The site on this target, a zinc finger DksA/TraR C4-type domain-containing protein, poses a problem of mixed chemistry. Its helices and loops set acidic and basic side chains among a few hydrophobic ones, and a binder must cover this surface while compensating for the water it strips from polar groups. The binders compared here are a ranked series of nanobody variants. All structures and effects on binding are computed, not measured.

Target sequence: MSHLSEKELQNLKEQLEKEAGEIESRAEVNKRSPEFGSDTETDFSEEADEAEEQSNQLGVQQALKERLADIELALDKMTRGEYGKCEKCGMDIEIEVLQINPESRLCKACKAV

Starting nanobody sequence: EVQLVESGGGLVQPGGSLTLSCAASGFTFSLDGMAWYRQAPGKKRELVAGIGSFGSTVYMDSVKGRFTISRDNAKNSVYLQMNSLRAEDTAVYYCAALAWGIDAPDYWGQGTLVTVSS

Numbering runs sequentially along each chain and follows no antibody scheme. Each step is made on the running best, initially the starting design, and compared with it.

Step 1 combines serine 30 to aspartate in CDR1, serine 53 to aspartate in CDR2 and isoleucine 102 to threonine in CDR3, and is predicted to impair binding severely. Beforehand, the binder's Ser53 hydrogen bonds to target Arg67, its Ile102 rests against target Arg105 and Leu106, and its Ser30 has no stable partner. The variant cannot be placed reliably, so its contacts are unknown and no single mutation can be blamed. The starting design stays.

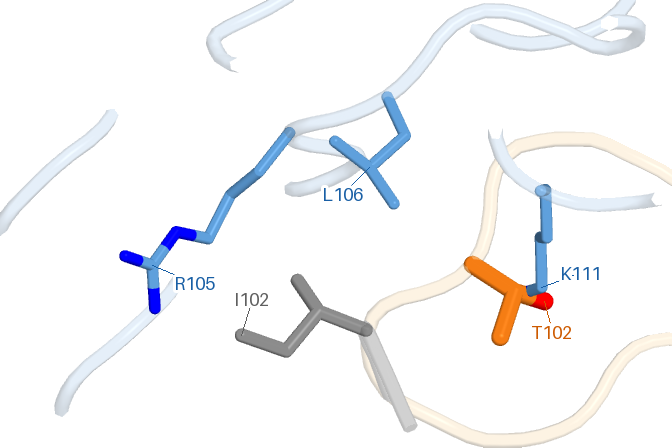
Isoleucine 102 to threonine, overlaid on the earlier pose, with the old side chain gray, the new one orange and target Arg105, Leu106 and Lys111 blue. Here and below, any dashes link polar atoms that lie close in one sampled model; the text goes by what most predictions agree on, which may be fewer bonds.

Step 2 makes three CDR3 mutations: alanine 99 to serine, glycine 101 to serine and isoleucine 102 to proline. Together they are predicted to improve binding. The contacts do not explain why: binder position 99 keeps its backbone hydrogen bond to target Lys111, position 101 still grazes that lysine, and proline lies against target Arg105 and Leu106 as isoleucine did. Removing a glycine and adding a proline may stiffen the loop in a suitable shape, though the effects are not separated. All three are carried forward.

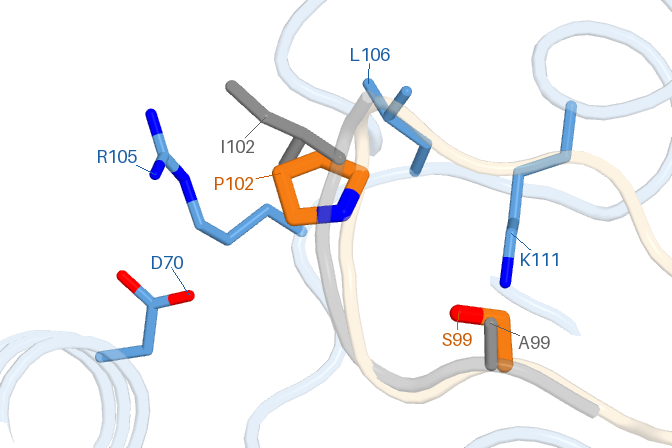
Isoleucine 102 to proline and alanine 99 to serine, with target Asp70, Arg105, Leu106 and Lys111.

Step 3, serine 53 to arginine, is predicted to be harmful. The serine's hydrogen bond to target Arg67 gives way to contact between two positively charged side chains. Repulsion probably outweighs the backbone hydrogen bonds gained elsewhere, from binder Gly33 to target Asn101 and from binder Ala104 to target Lys111. Serine is retained.

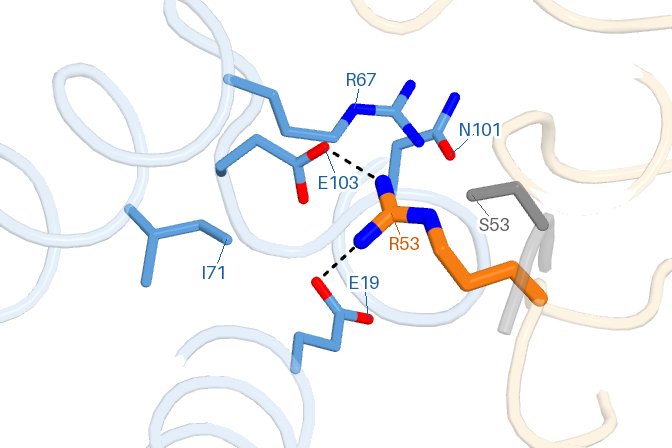
Serine 53 to arginine, with target Glu19, Arg67, Ile71, Asn101 and Glu103.

In step 4, valine 58 to leucine in CDR2 accompanies proline 102 to arginine and proline 105 to aspartate in CDR3. The set is predicted to impair binding and is dropped. Binder Leu58 keeps the valine's contacts with target Gln99 and Ile100 and also reaches Glu96. The new arginine still lies against target Arg105 and Leu106 and forms a salt bridge with target Asp70, but it brings its positive charge close to that of Arg105. Binder Asp105 loses the proline's light touch on target Lys111. Charge repulsion or a looser loop without its prolines could each offset the salt bridge.

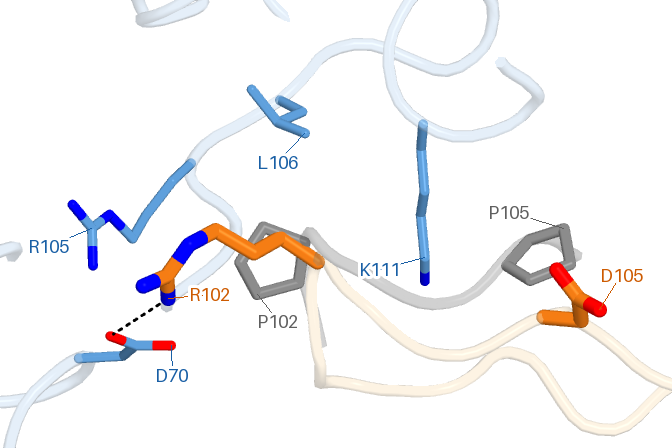
Proline 102 to arginine and proline 105 to aspartate, with target Asp70, Arg105, Leu106 and Lys111.

Step 5 brings serine 30 to arginine, serine 53 to alanine and valine 58 to phenylalanine, a combination predicted to be harmful. Binder Arg30 finds no lasting partner, where serine had brushed target Arg26. Binder Ala53 lacks the hydroxyl needed to bond to target Arg67. The phenylalanine keeps contact with target Gln99 but loses Ile100, which the binder's framework Leu47 now meets. The missing hydrogen bond and the altered packing are both plausible costs, and the running best is unchanged.

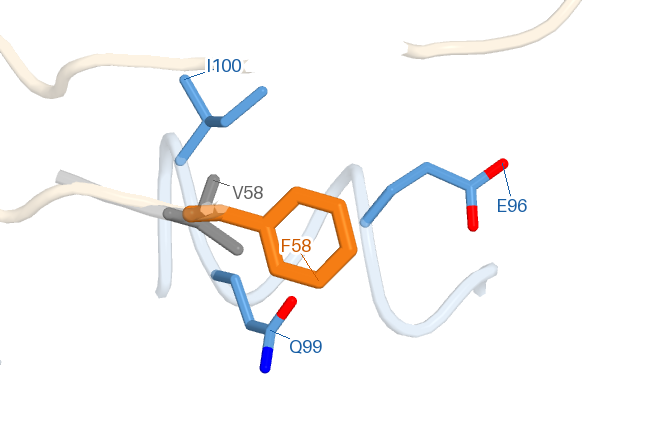
Valine 58 to phenylalanine, with target Glu96, Gln99 and Ile100.

Step 6 changes leucine 98 to glycine in CDR3, which is predicted to impair binding severely. The leucine sits against target Ile100 while its backbone hydrogen bonds to target Asn101. With glycine, no dependable bound arrangement emerges. Because this mutation stands alone, it shows that the position matters, probably because a side chain here both covers hydrophobic surface and restrains the loop. Leucine stays.

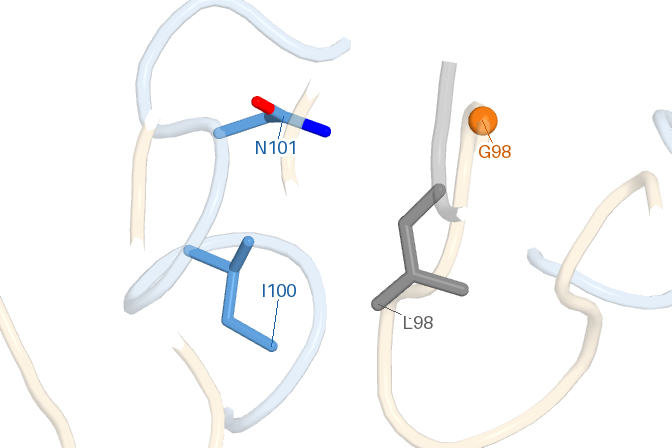
Leucine 98 to glycine, overlaid on the earlier pose, with target Ile100 and Asn101.

Step 7 joins glycine 33 to threonine in CDR1, phenylalanine 54 to aspartate in CDR2 and proline 105 to tyrosine. These are predicted to be very harmful, and none is kept. In the running best, Gly33 lies at the edge of contact with target Ile100 and Asn101, and binder Pro105 grazes target Lys111. The ring of binder Phe54 covers target Glu19, Glu22 and Ile23. Aspartate there would trade a broad surface for a negative charge beside glutamates, but the variant's placement is too uncertain to confirm this.

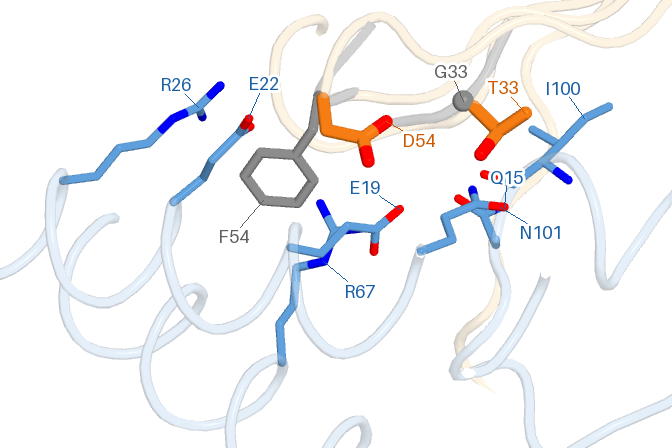
Phenylalanine 54 to aspartate and glycine 33 to threonine, overlaid on the earlier pose, with target residues including Glu19, Glu22, Ile100 and Asn101.

Step 8 comprises glycine 33 to asparagine, phenylalanine 54 to glutamate and leucine 98 to tyrosine. Binding is predicted to be greatly impaired. Binder Asn33 presses on target Ile100, but the glutamate holds none of the phenylalanine's contacts, and the tyrosine gives up target Ile100 and Asn101 for a glancing contact with Lys111. The whole nanobody shifts, parting its Leu47, Ser53 and Ser56 from target Glu96, Arg67 and Gln15, respectively. New contacts from binder Arg45 to target Val113 and from binder Val58 to target Glu96 apparently do not compensate, and the variant is set aside.

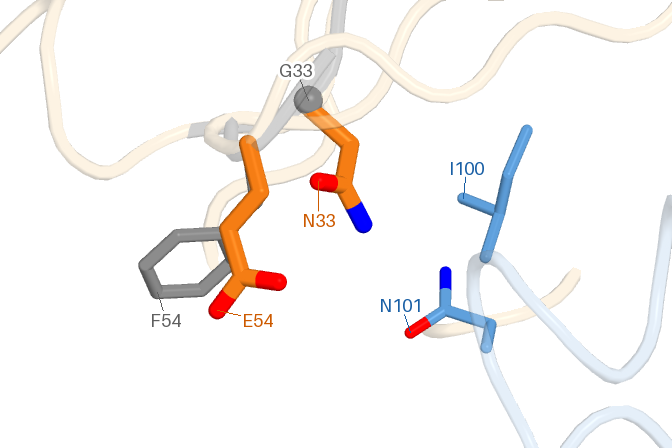
Phenylalanine 54 to glutamate and glycine 33 to asparagine, with the old binder overlaid on the new pose beside target Ile100 and Asn101.

Step 9, serine 56 to asparagine in CDR2, is predicted to be helpful. In the running best, the serine hydrogen bonds to target Gln15. Asparagine instead lies against Gln15 and hydrogen bonds to the target backbone at Gln99 and Ile100. Its longer, neutral amide seems well suited to reaching these main-chain groups. Binder Ala104 also gains a backbone hydrogen bond to target Lys111. This variant becomes the running best.

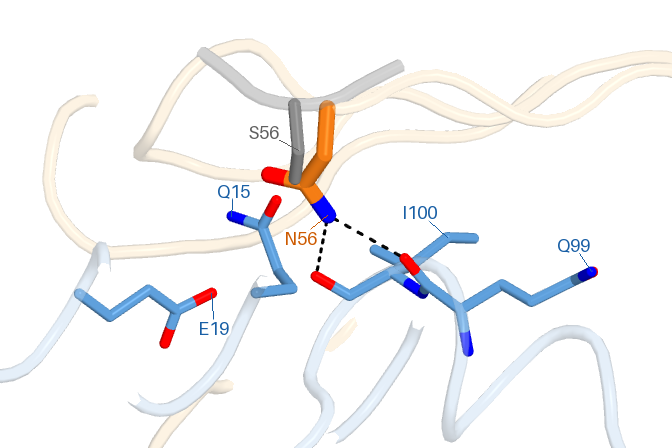
Serine 56 to asparagine, with target Gln15, Glu19, Gln99 and Ile100.

Step 10 changes asparagine 56 to threonine and is predicted to impair binding. Threonine preserves the contact with target Gln15 but makes no hydrogen bond to the backbone of target Gln99 or Ile100. This suggests that those bonds, more than simple contact, give asparagine its advantage. Asparagine remains.

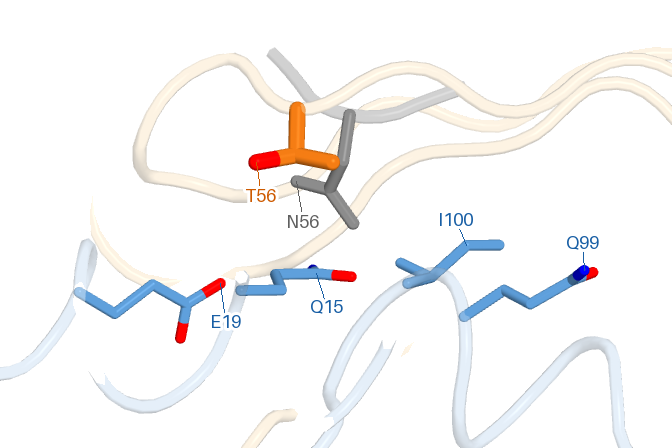
Asparagine 56 to threonine, with target Gln15, Glu19, Gln99 and Ile100.

In step 11, leucine 98 to isoleucine is predicted to be harmless, with no clear gain. Isoleucine keeps both the packing against target Ile100 and the backbone hydrogen bond to target Asn101. Elsewhere, binder Asn56 gains a hydrogen bond to target Gln15, while binder Ser101 and Ala104 lose their backbone bonds to target Lys111. The position appears to accept either aliphatic shape of this size, and the running best keeps leucine.

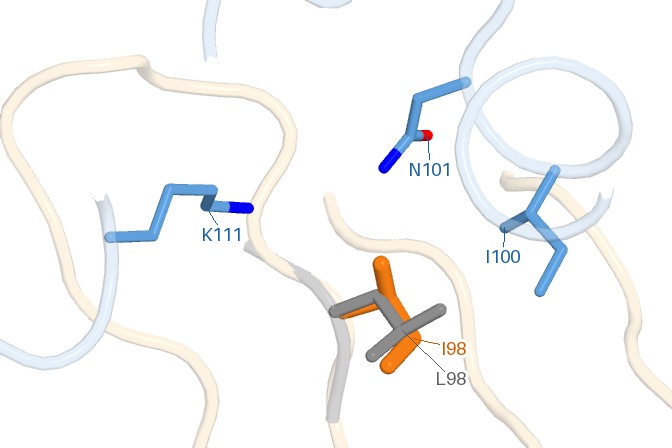
Leucine 98 to isoleucine, with target Ile100, Asn101 and Lys111.

Step 12 makes the mutation glycine 33 to threonine on its own, and it is predicted to be very harmful. Where glycine hardly reaches the target, threonine meets target Ile100 and hydrogen bonds to Asn101. However, the backbone bonds from binder Leu98 to target Asn101 and from binder Ala104 to target Lys111 disappear. A side chain here may displace CDR3 from its preferred arrangement, which would also fit steps 7 and 8. Glycine is kept.

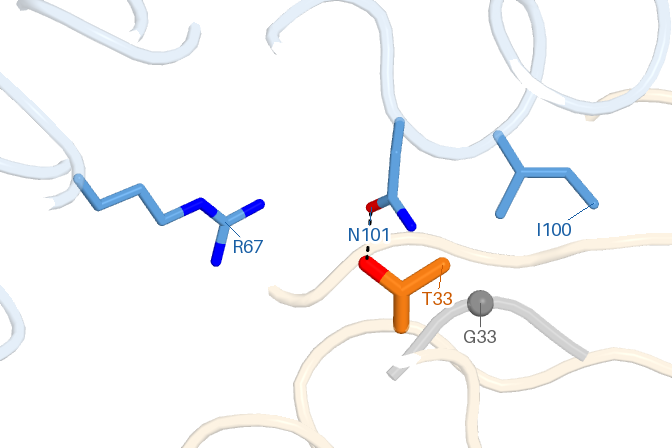
Glycine 33 to threonine, with target Arg67, Ile100 and Asn101.

Step 13, asparagine 56 to aspartate, is predicted to impair binding. Aspartate still touches target Gln15 and gains a salt bridge with target Lys18, but it sits near the negative target Glu19 and loses the bonds to the target backbone at Gln99 and Ile100. The two side chains are almost the same shape, so the likely causes are the charge and the loss of the amide's hydrogen bond donor. The mutation is dropped.

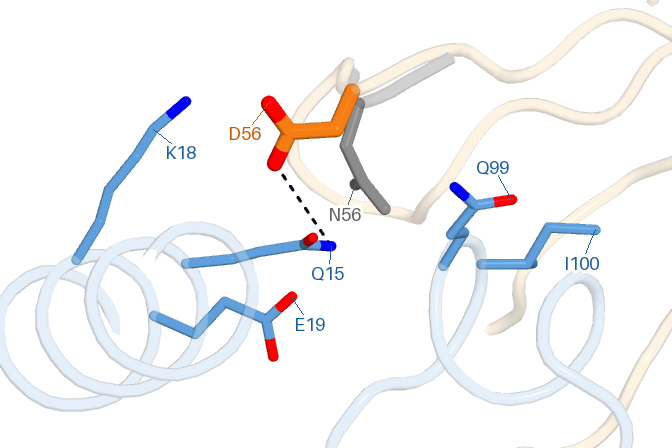
Asparagine 56 to aspartate, with target Gln15, Lys18, Glu19, Gln99 and Ile100.

Step 14 combines phenylalanine 54 to glutamate, asparagine 56 to tryptophan and, in CDR3, aspartate 106 to tryptophan. The set is predicted to impair binding severely. Binder Glu54 stays against target Glu19 and Glu22, close to the latter's like charge, and loses the ring's contacts with target Ile23 and Arg67. Binder Trp56 spreads over the target's Gln15, Glu19 and Pro102, keeping the bond to the target backbone at Gln99 but not at Ile100. Binder Trp106 covers target Val97, Lys108 and Lys111 but forfeits the salt bridge to Lys111. The added bulk seems not to repay the poorer charge matching, although the individual costs are unresolved. None is carried forward.

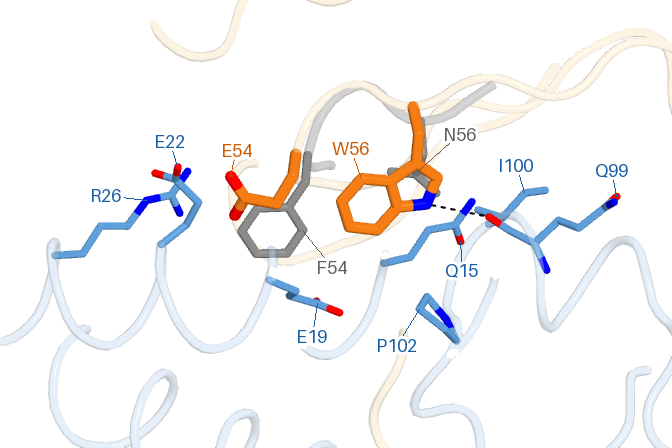
Phenylalanine 54 to glutamate and asparagine 56 to tryptophan, with target residues including Gln15, Glu19, Glu22, Gln99 and Pro102.

With step 15, alanine 104 to glutamate in CDR3, binding is predicted to be essentially unchanged. Both residues hydrogen bond to target Lys111 through their backbone, which probably explains why the side chain makes little difference. The running best retains alanine.

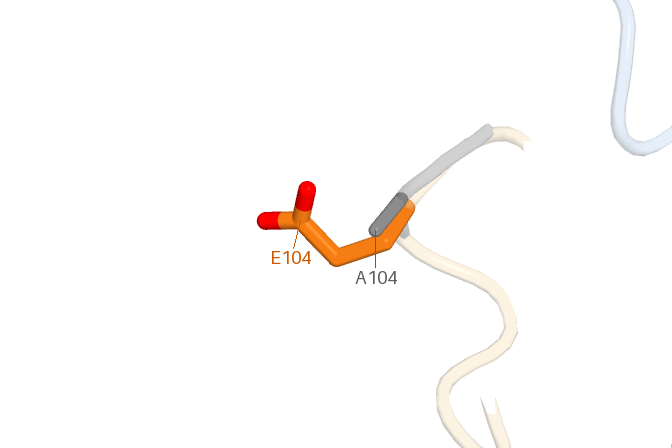
Alanine 104 to glutamate, with no target residue near enough to be drawn.

Step 16 changes proline 105 to tyrosine alone, which is predicted to be neither helpful nor harmful. Proline only skims target Lys111, whereas tyrosine lies against target Ala112 and Val113. The binder also gains hydrogen bonds from its Phe54 backbone to target Lys18 and from its Asn56 to target Gln15, and its Trp100 meets target Asn101. Binder Leu98, however, loses its packing on target Ile100, and these changes may cancel. Proline stays.

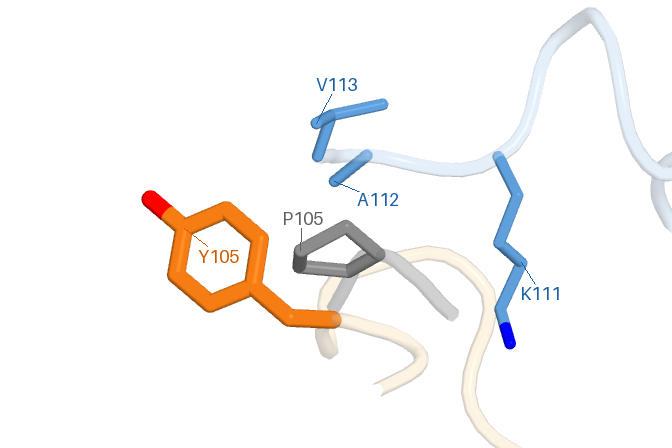
Proline 105 to tyrosine, with target Lys111, Ala112 and Val113.

The best design overall is that of step 9, which is predicted to bind far better than the start. It carries alanine 99 to serine, glycine 101 to serine, isoleucine 102 to proline and serine 56 to asparagine.

Final nanobody sequence: EVQLVESGGGLVQPGGSLTLSCAASGFTFSLDGMAWYRQAPGKKRELVAGIGSFGNTVYMDSVKGRFTISRDNAKNSVYLQMNSLRAEDTAVYYCAALSWSPDAPDYWGQGTLVTVSS

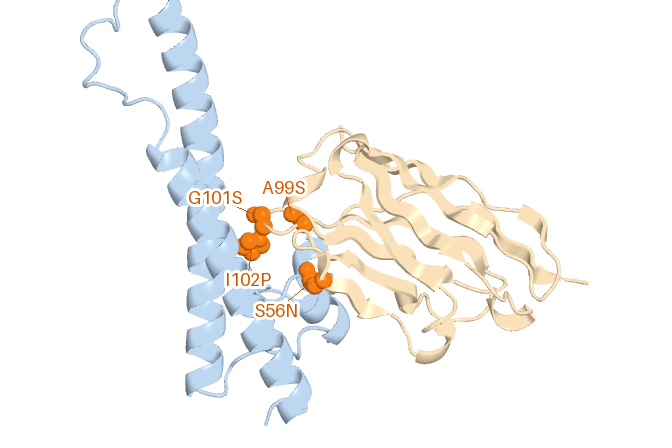
The final complex, with the target pale blue, the binder pale orange and the side chains that differ from the start as orange spheres.

The predictions favor a binder that fits closely around target Gln99, Ile100 and Asn101. On the binder, this means leucine or isoleucine at position 98, glycine at 33, and asparagine at 56, whose neutral amide reaches the target backbone. A small hydroxyl side chain at binder position 53 suits target Arg67.

Other preferences rest on combined mutations and are less certain. They are binder Phe54 across target Glu19, Glu22 and Ile23, binder Val58 against target Gln99 and Ile100, and binder Asp106 paired with target Lys111. The binder's Ser99, Ser101 and Pro102 are favored as a group, with the serines bonding to target Lys111 through their backbones and the proline resting on target Arg105 and Leu106. Binder Leu31, Leu47 and Trp100 also form part of the interface but are never varied, while positions 104 and 105 tolerate glutamate and tyrosine, respectively.

The predictions disfavor removing the side chain at binder position 98, adding one at 33, and placing like charges together, as with arginine at 53 or an acid at 56, and probably arginine at 102 or an acid at 54. On this mixed surface, they favor preserving backbone hydrogen bonds and existing packing over adding a salt bridge that comes with a repulsive neighbor.